Nanobody design against an NlpC/P60 family protein

The target is an NlpC/P60 family protein from Paraburkholderia sp. BL18I3N2.

Target sequence: MIDRTRDAKDYGQSLMSAGFYEVNSAYLTKGDVVVIHPIANHPAGHMAMFDGQIWVSDFKQYHGFYPNQEYRTVQPPYKIYRHN

Starting nanobody, numbered sequentially: QVQLVETGGGLVQAGGSLRLSCAASGNISSIISMGWFRQAPGKQRELVAAILNNGGTGYADSVKGRFTISRDNTKGSVYLQMNSLKPEDTAVYYCAASEYVGRPEEYDYWGRGTQVTVSS

Every structure and outcome here is a prediction, and none rests on a binding measurement.

1. The first candidate changes the starting nanobody from G to K at position 56 in CDR2, where the glycine backbone hydrogen-bonds to target N24. The result is a predicted loss. K56 forms a salt bridge with target E22 and both hydrogen-bonds to and rests against N24, while binder R103 loses its contact with target Q53. The added contacts do not explain the loss, though the loop may need glycine's backbone freedom.

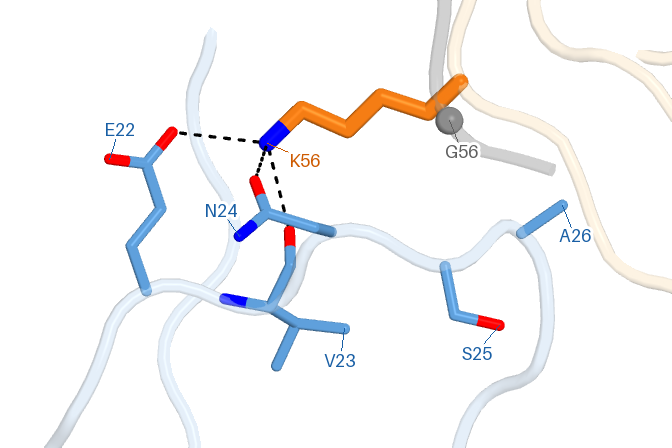
G to K at position 56 beside target E22 and N24, with the old residue in gray, the new one in orange and the target's residues in blue. In every panel, a dashed line is a polar contact in that particular model; the discussion ignores those that don't recur across predictions.

2. The starting design is still the current lead, and the next replacement is N to M at position 53 in CDR2. The asparagine hydrogen-bonds to target Y78. A large predicted loss follows, and the binder cannot be placed reliably. Methionine is longer and lacks the amide, so it probably cannot preserve that polar contact.

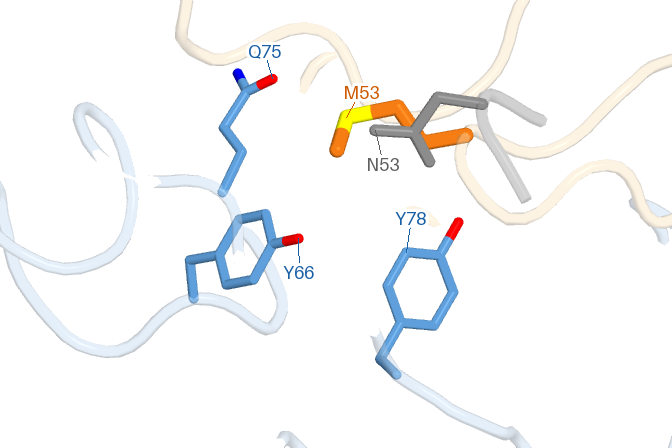
N to M at position 53, with target Y66, Q75 and Y78.

3. This candidate combines I to K at position 32 in CDR1 with R to K at position 103 in CDR3. I32 lies against target F65 and Y66, and R103 against target Q53. Together they give a large predicted loss, with no dependable model of the complex. A charge against two aromatic rings is a plausible cause, but the replacements are not tested separately.

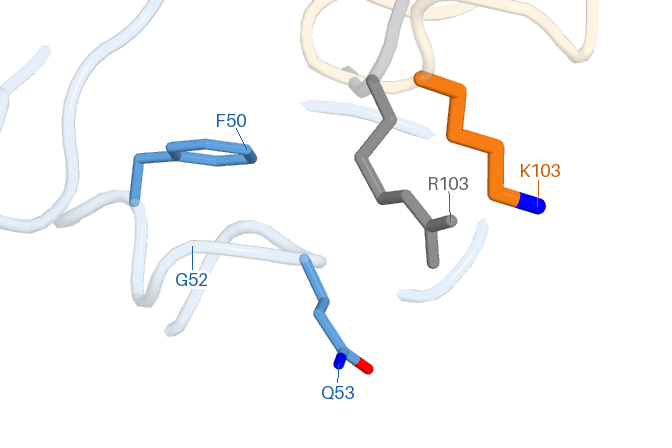
R to K at position 103, overlaid on the earlier design's pose near target F50, G52 and Q53.

4. The replacement A to Y at position 50 alters a CDR2 residue that only grazes target A26. The predicted loss is large, and the binding arrangement becomes uncertain. Alanine's light contact may reflect a tight space that cannot take an aromatic ring.

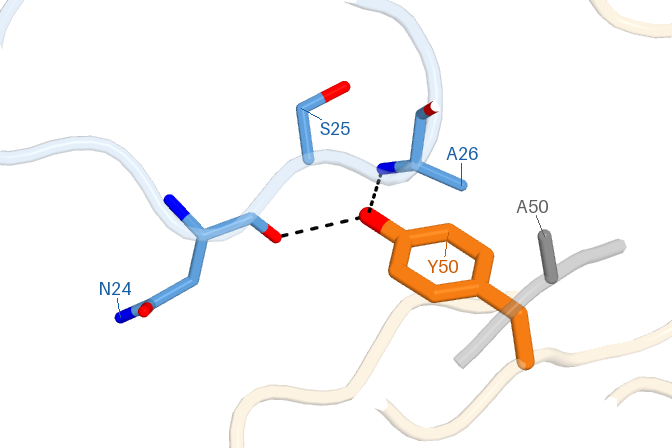
A to Y at position 50, with target N24, S25 and A26.

5. Two CDR2 replacements come together, A to V at position 50 and G to D at position 58. Both original residues brush target A26, and G58 also brushes target Y27. The pair brings a predicted loss, and its new contacts cannot be read with confidence. Crowding by the branched valine or an acidic group beside a largely nonpolar patch could be responsible.

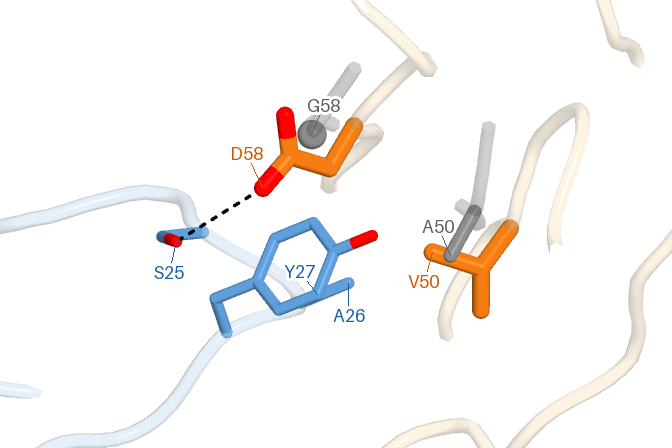
A to V at position 50 and G to D at position 58, with target S25, A26 and Y27.

6. Next is L to K at position 52 in CDR2, where leucine rests against target A26. This gives a large predicted loss and leaves the binder's placement in doubt. The alanine's methyl group suits a hydrophobic partner and probably offers nothing to offset the cost of burying a charge.

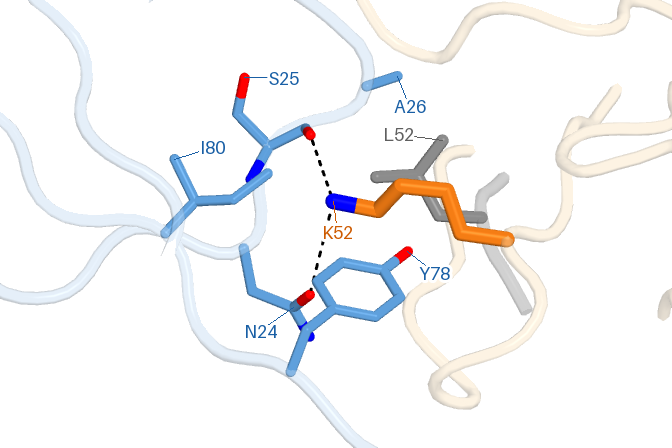
L to K at position 52, with target A26, Y78 and I80.

7. In CDR3, Y to G at position 100 removes a ring that lies against target H63 and G64. The outcome is a predicted loss. G100 retains only a faint contact with target G64. The missing packing surface is the likely reason, and glycine may also loosen the loop.

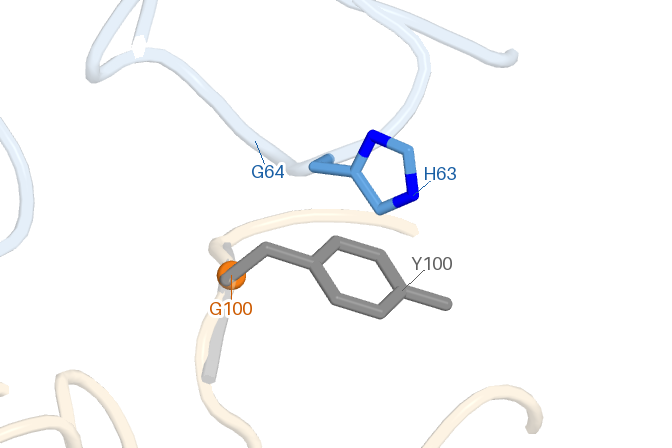
Y to G at position 100, with target H63 and G64.

8. This candidate carries N to R at position 54 and Y to I at position 59, both in CDR2. N54 sits against target Y78, and the Y59 backbone hydrogen-bonds to target Y27. The prediction is essentially unchanged, so the current lead stays. R54 keeps the Y78 contact, adds target P77 and hydrogen-bonds to the backbone of target Q75. However, I59 only skims Y27, and binder S30 loses its backbone hydrogen bond to Q75. The added and lost contacts may roughly cancel.

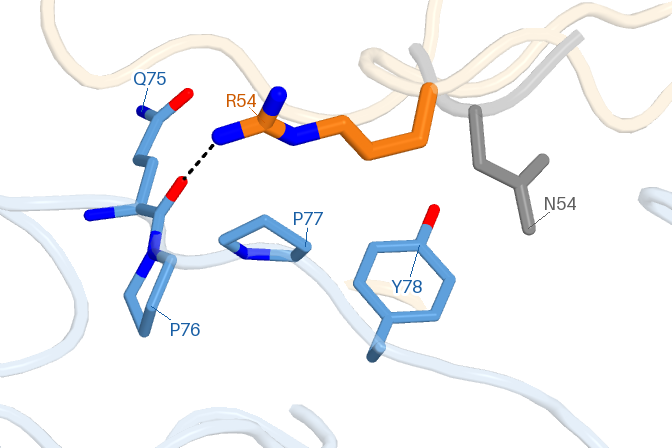
N to R at position 54, with target Q75, P77 and Y78.

9. Here G to N at position 58 in CDR2 is paired with V to F at position 101 in CDR3. G58 lightly contacts target A26 and Y27, while V101 lies against target L28 and F65 and hydrogen-bonds through its backbone to target W55. The result is a predicted gain, and this candidate becomes the current lead. N58 now sits firmly against A26 and Y27. F101 keeps valine's contacts and also reaches target A26, Y27 and I80. Binder L47 loses its packing with Y27, Y59 its hydrogen bond to Y27, and Y100 its packing with target G64. Fuller coverage of the hydrophobic patch probably outweighs these losses, although neither replacement can be credited alone.

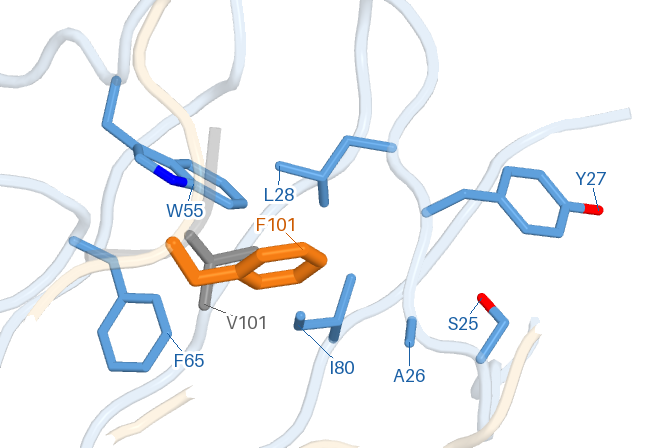
V to F at position 101, with target A26, Y27, L28, W55, F65 and I80.

10. With N58 and F101 carried forward, the next replacement is I to F at position 51 in CDR2. The isoleucine makes only marginal contact with target A26. A large predicted loss results, without a trustworthy pose. So slight a contact does not explain it. This position usually points into a nanobody's core, where a larger ring could distort CDR2.

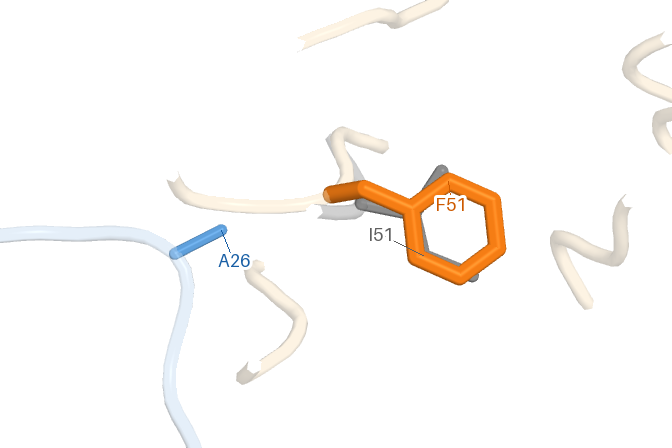
I to F at position 51, overlaid on the earlier design's pose near target A26.

11. This candidate joins A to F at position 50 with G to Q at position 56. A50 grazes target A26, and the G56 backbone hydrogen-bonds to target N24. The combination shows a large predicted loss, and the modelled complex is unreliable. Every candidate that enlarges either residue has fared worse, suggesting limits on space or backbone shape, though the share of each is unknown here.

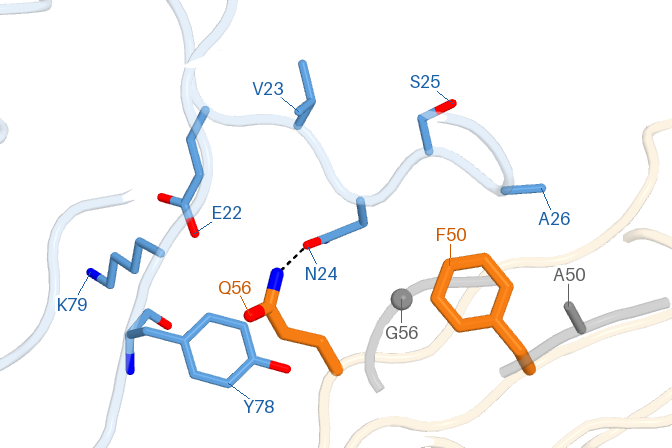
A to F at position 50 and G to Q at position 56, with target E22, N24, A26 and Y78.

12. The replacements are S to M at position 30 in CDR1 and G to R at position 102 in CDR3. The S30 backbone hydrogen-bonds to target Q75, while G102 lightly touches target L28, F50, Q53, I54, W55 and G64. They produce a predicted loss. M30 keeps the bond and adds contact with target R72, and R102 hydrogen-bonds to the backbone of target Y62, but binder F101 loses target Y27 and I80. One possible reading is that arginine cannot fit where glycine is so closely surrounded and shifts its neighbor, although M30 may contribute too.

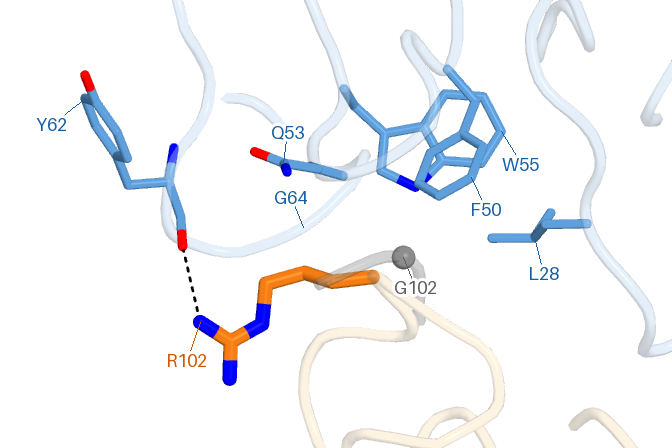
G to R at position 102, with target L28, F50, Q53, W55, Y62 and G64.

13. The replacement L to E at position 52 changes the leucine that rests on target A26. The predicted loss is large. E52 still contacts A26, but binder G56 loses its bond to target N24, and both N58 and F101 lose target Y27. New contacts appear in CDR3: Y100 with target G64, F101 with target Y78, and a hydrogen bond from R103 to the backbone of target Q53. Since lysine also fares badly at position 52, the site appears to disfavor charge of either sign.

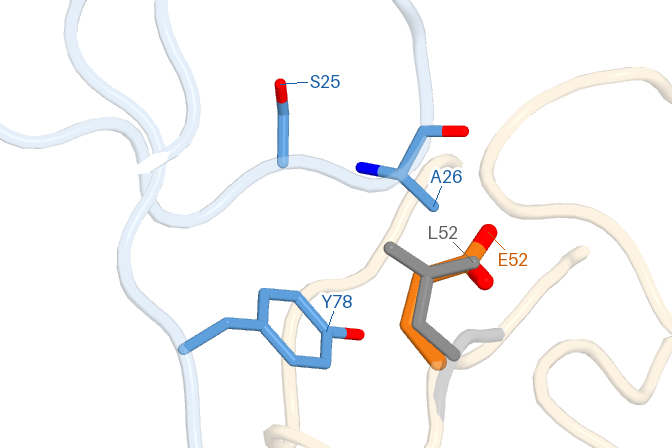
L to E at position 52, with target S25, A26 and Y78.

14. In CDR1, S to L at position 33 replaces a residue with no consistent target contact. It yields a predicted gain and joins N58 and F101 in the current lead. L33 only brushes target A26, while binder P104 gains contact with target Q53 and S30 loses its bond to target Q75. These small changes do not clearly explain the gain. Leucine may fill space between the binder's loops and steady them.

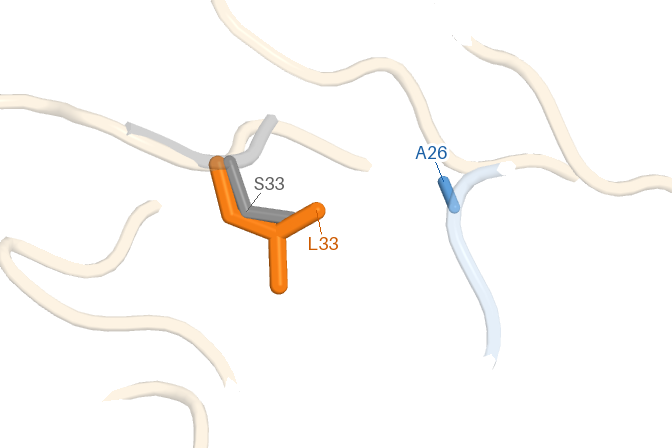
S to L at position 33, with target A26.

15. Keeping L33, this candidate makes N to G at position 58 and F to V at position 101. N58 lies against target A26 and Y27, and F101 against those two plus L28, F65 and I80. The double reversion causes a large predicted loss. G58 makes only light contact, and V101 retains just L28, F65 and the backbone bond to target W55. Binder L47, Y100 and R103 pick up target Y27, G64 and Q53 respectively, but Y100 loses a contact with target R72 and P104 loses Q53. The broader packing of N58 and F101 together thus seems to matter with L33 present too.

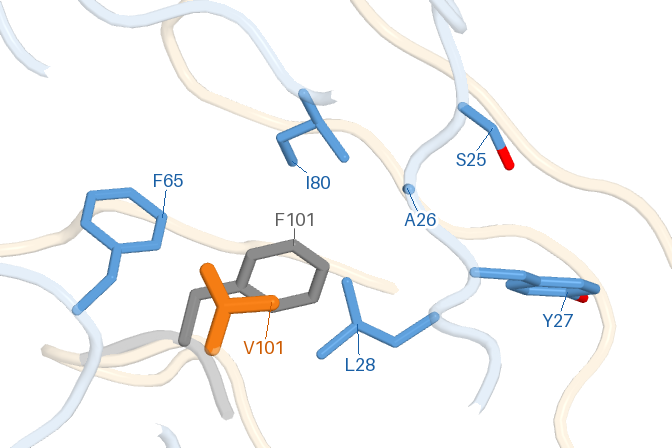
F to V at position 101, with target A26, Y27, L28, F65 and I80.

16. Here N to G at position 58 accompanies P to V at position 104 in CDR3. N58 contacts target A26 and Y27, and P104 rests against target Q53. The outcome is a predicted loss. G58 now only grazes A26, and V104 only grazes Q53. Thinner packing at either site could account for it, as could the removal of proline's restraint on the loop.

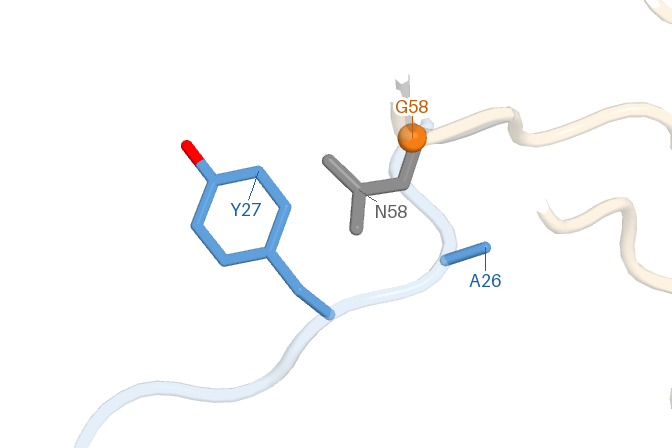
N to G at position 58, with target A26 and Y27.

17. This candidate pairs F to V at position 101 with D to E at position 108 in CDR3. F101 spans target A26, Y27, L28, F65 and I80, whereas D108 has no lasting target contact. The prediction is a large loss. V101 keeps L28, F65 and the backbone bond to target W55, and E108 remains unengaged. Binder Y100 trades target R72 for G64, and P104 loses target Q53. The missing ring is the likelier cause, since the other replacement is conservative and candidate 15 behaves similarly, but it is not tested alone.

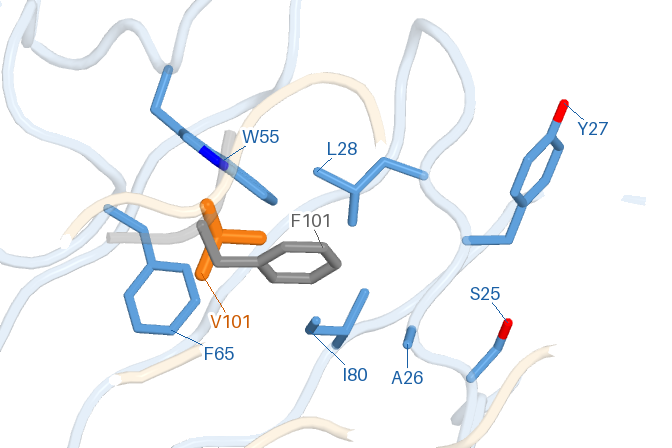
F to V at position 101, with target A26, Y27, L28, W55, F65 and I80.

18. The replacements are T to M at position 57 in CDR2 and Y to L at position 100 in CDR3. T57 shares a backbone-to-backbone hydrogen bond with target A26, and Y100 lies against target H63 and R72. A predicted loss follows. M57 preserves the bond, while L100 reaches only H63 and binder P104 loses target Q53. Leucine may cover less of this surface than tyrosine, consistent with the loss on glycine, though an effect of methionine cannot be excluded.

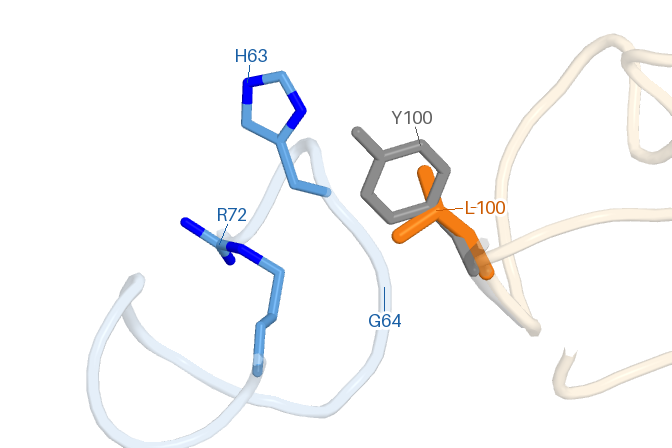
Y to L at position 100, with target H63, G64 and R72.

The best design overall is candidate 14, which carries S to L at position 33, G to N at position 58 and V to F at position 101. It shows a large predicted gain over the start, and its interface is modelled with confidence.

Final sequence: QVQLVETGGGLVQAGGSLRLSCAASGNISSIILMGWFRQAPGKQRELVAAILNNGGTNYADSVKGRFTISRDNTKGSVYLQMNSLKPEDTAVYYCAASEYFGRPEEYDYWGRGTQVTVSS

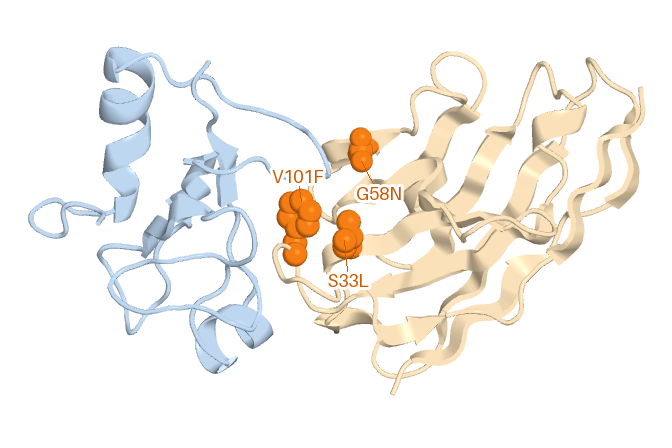
The final complex, with the target in pale blue, the binder in pale orange and the side chains that differ from the start as orange spheres.

The predictions favor a binder that covers the target's hydrophobic patch of A26, Y27, L28, F65 and I80. An aromatic F101 spans it while its backbone bonds to target W55, and N58 sits against A26 and Y27. Leucines at binder positions 33 and 52 supply nonpolar surface near A26. Around this center, the favored binder has hydrophobic I32 against target F65 and Y66, aromatic Y100 against target H63 and R72, P104 against target Q53, and the amide of N53 bonded to target Y78. Backbone hydrogen bonds from binder S29, G56 and T57 to target Q75, N24 and A26 respectively help hold the loops in place.

The predictions disfavor charge at binder position 52, methionine at 53, phenylalanine at 51, bulky residues at 50 and 56, and removal of the ring at 100. With less certainty, because the replacements come in pairs, they also argue against shrinking F101, placing a charge at 32 or 58, and enlarging G102. A new salt bridge or hydrogen bond does not by itself bring a predicted gain on this target, whereas both gains involve added nonpolar bulk near target A26.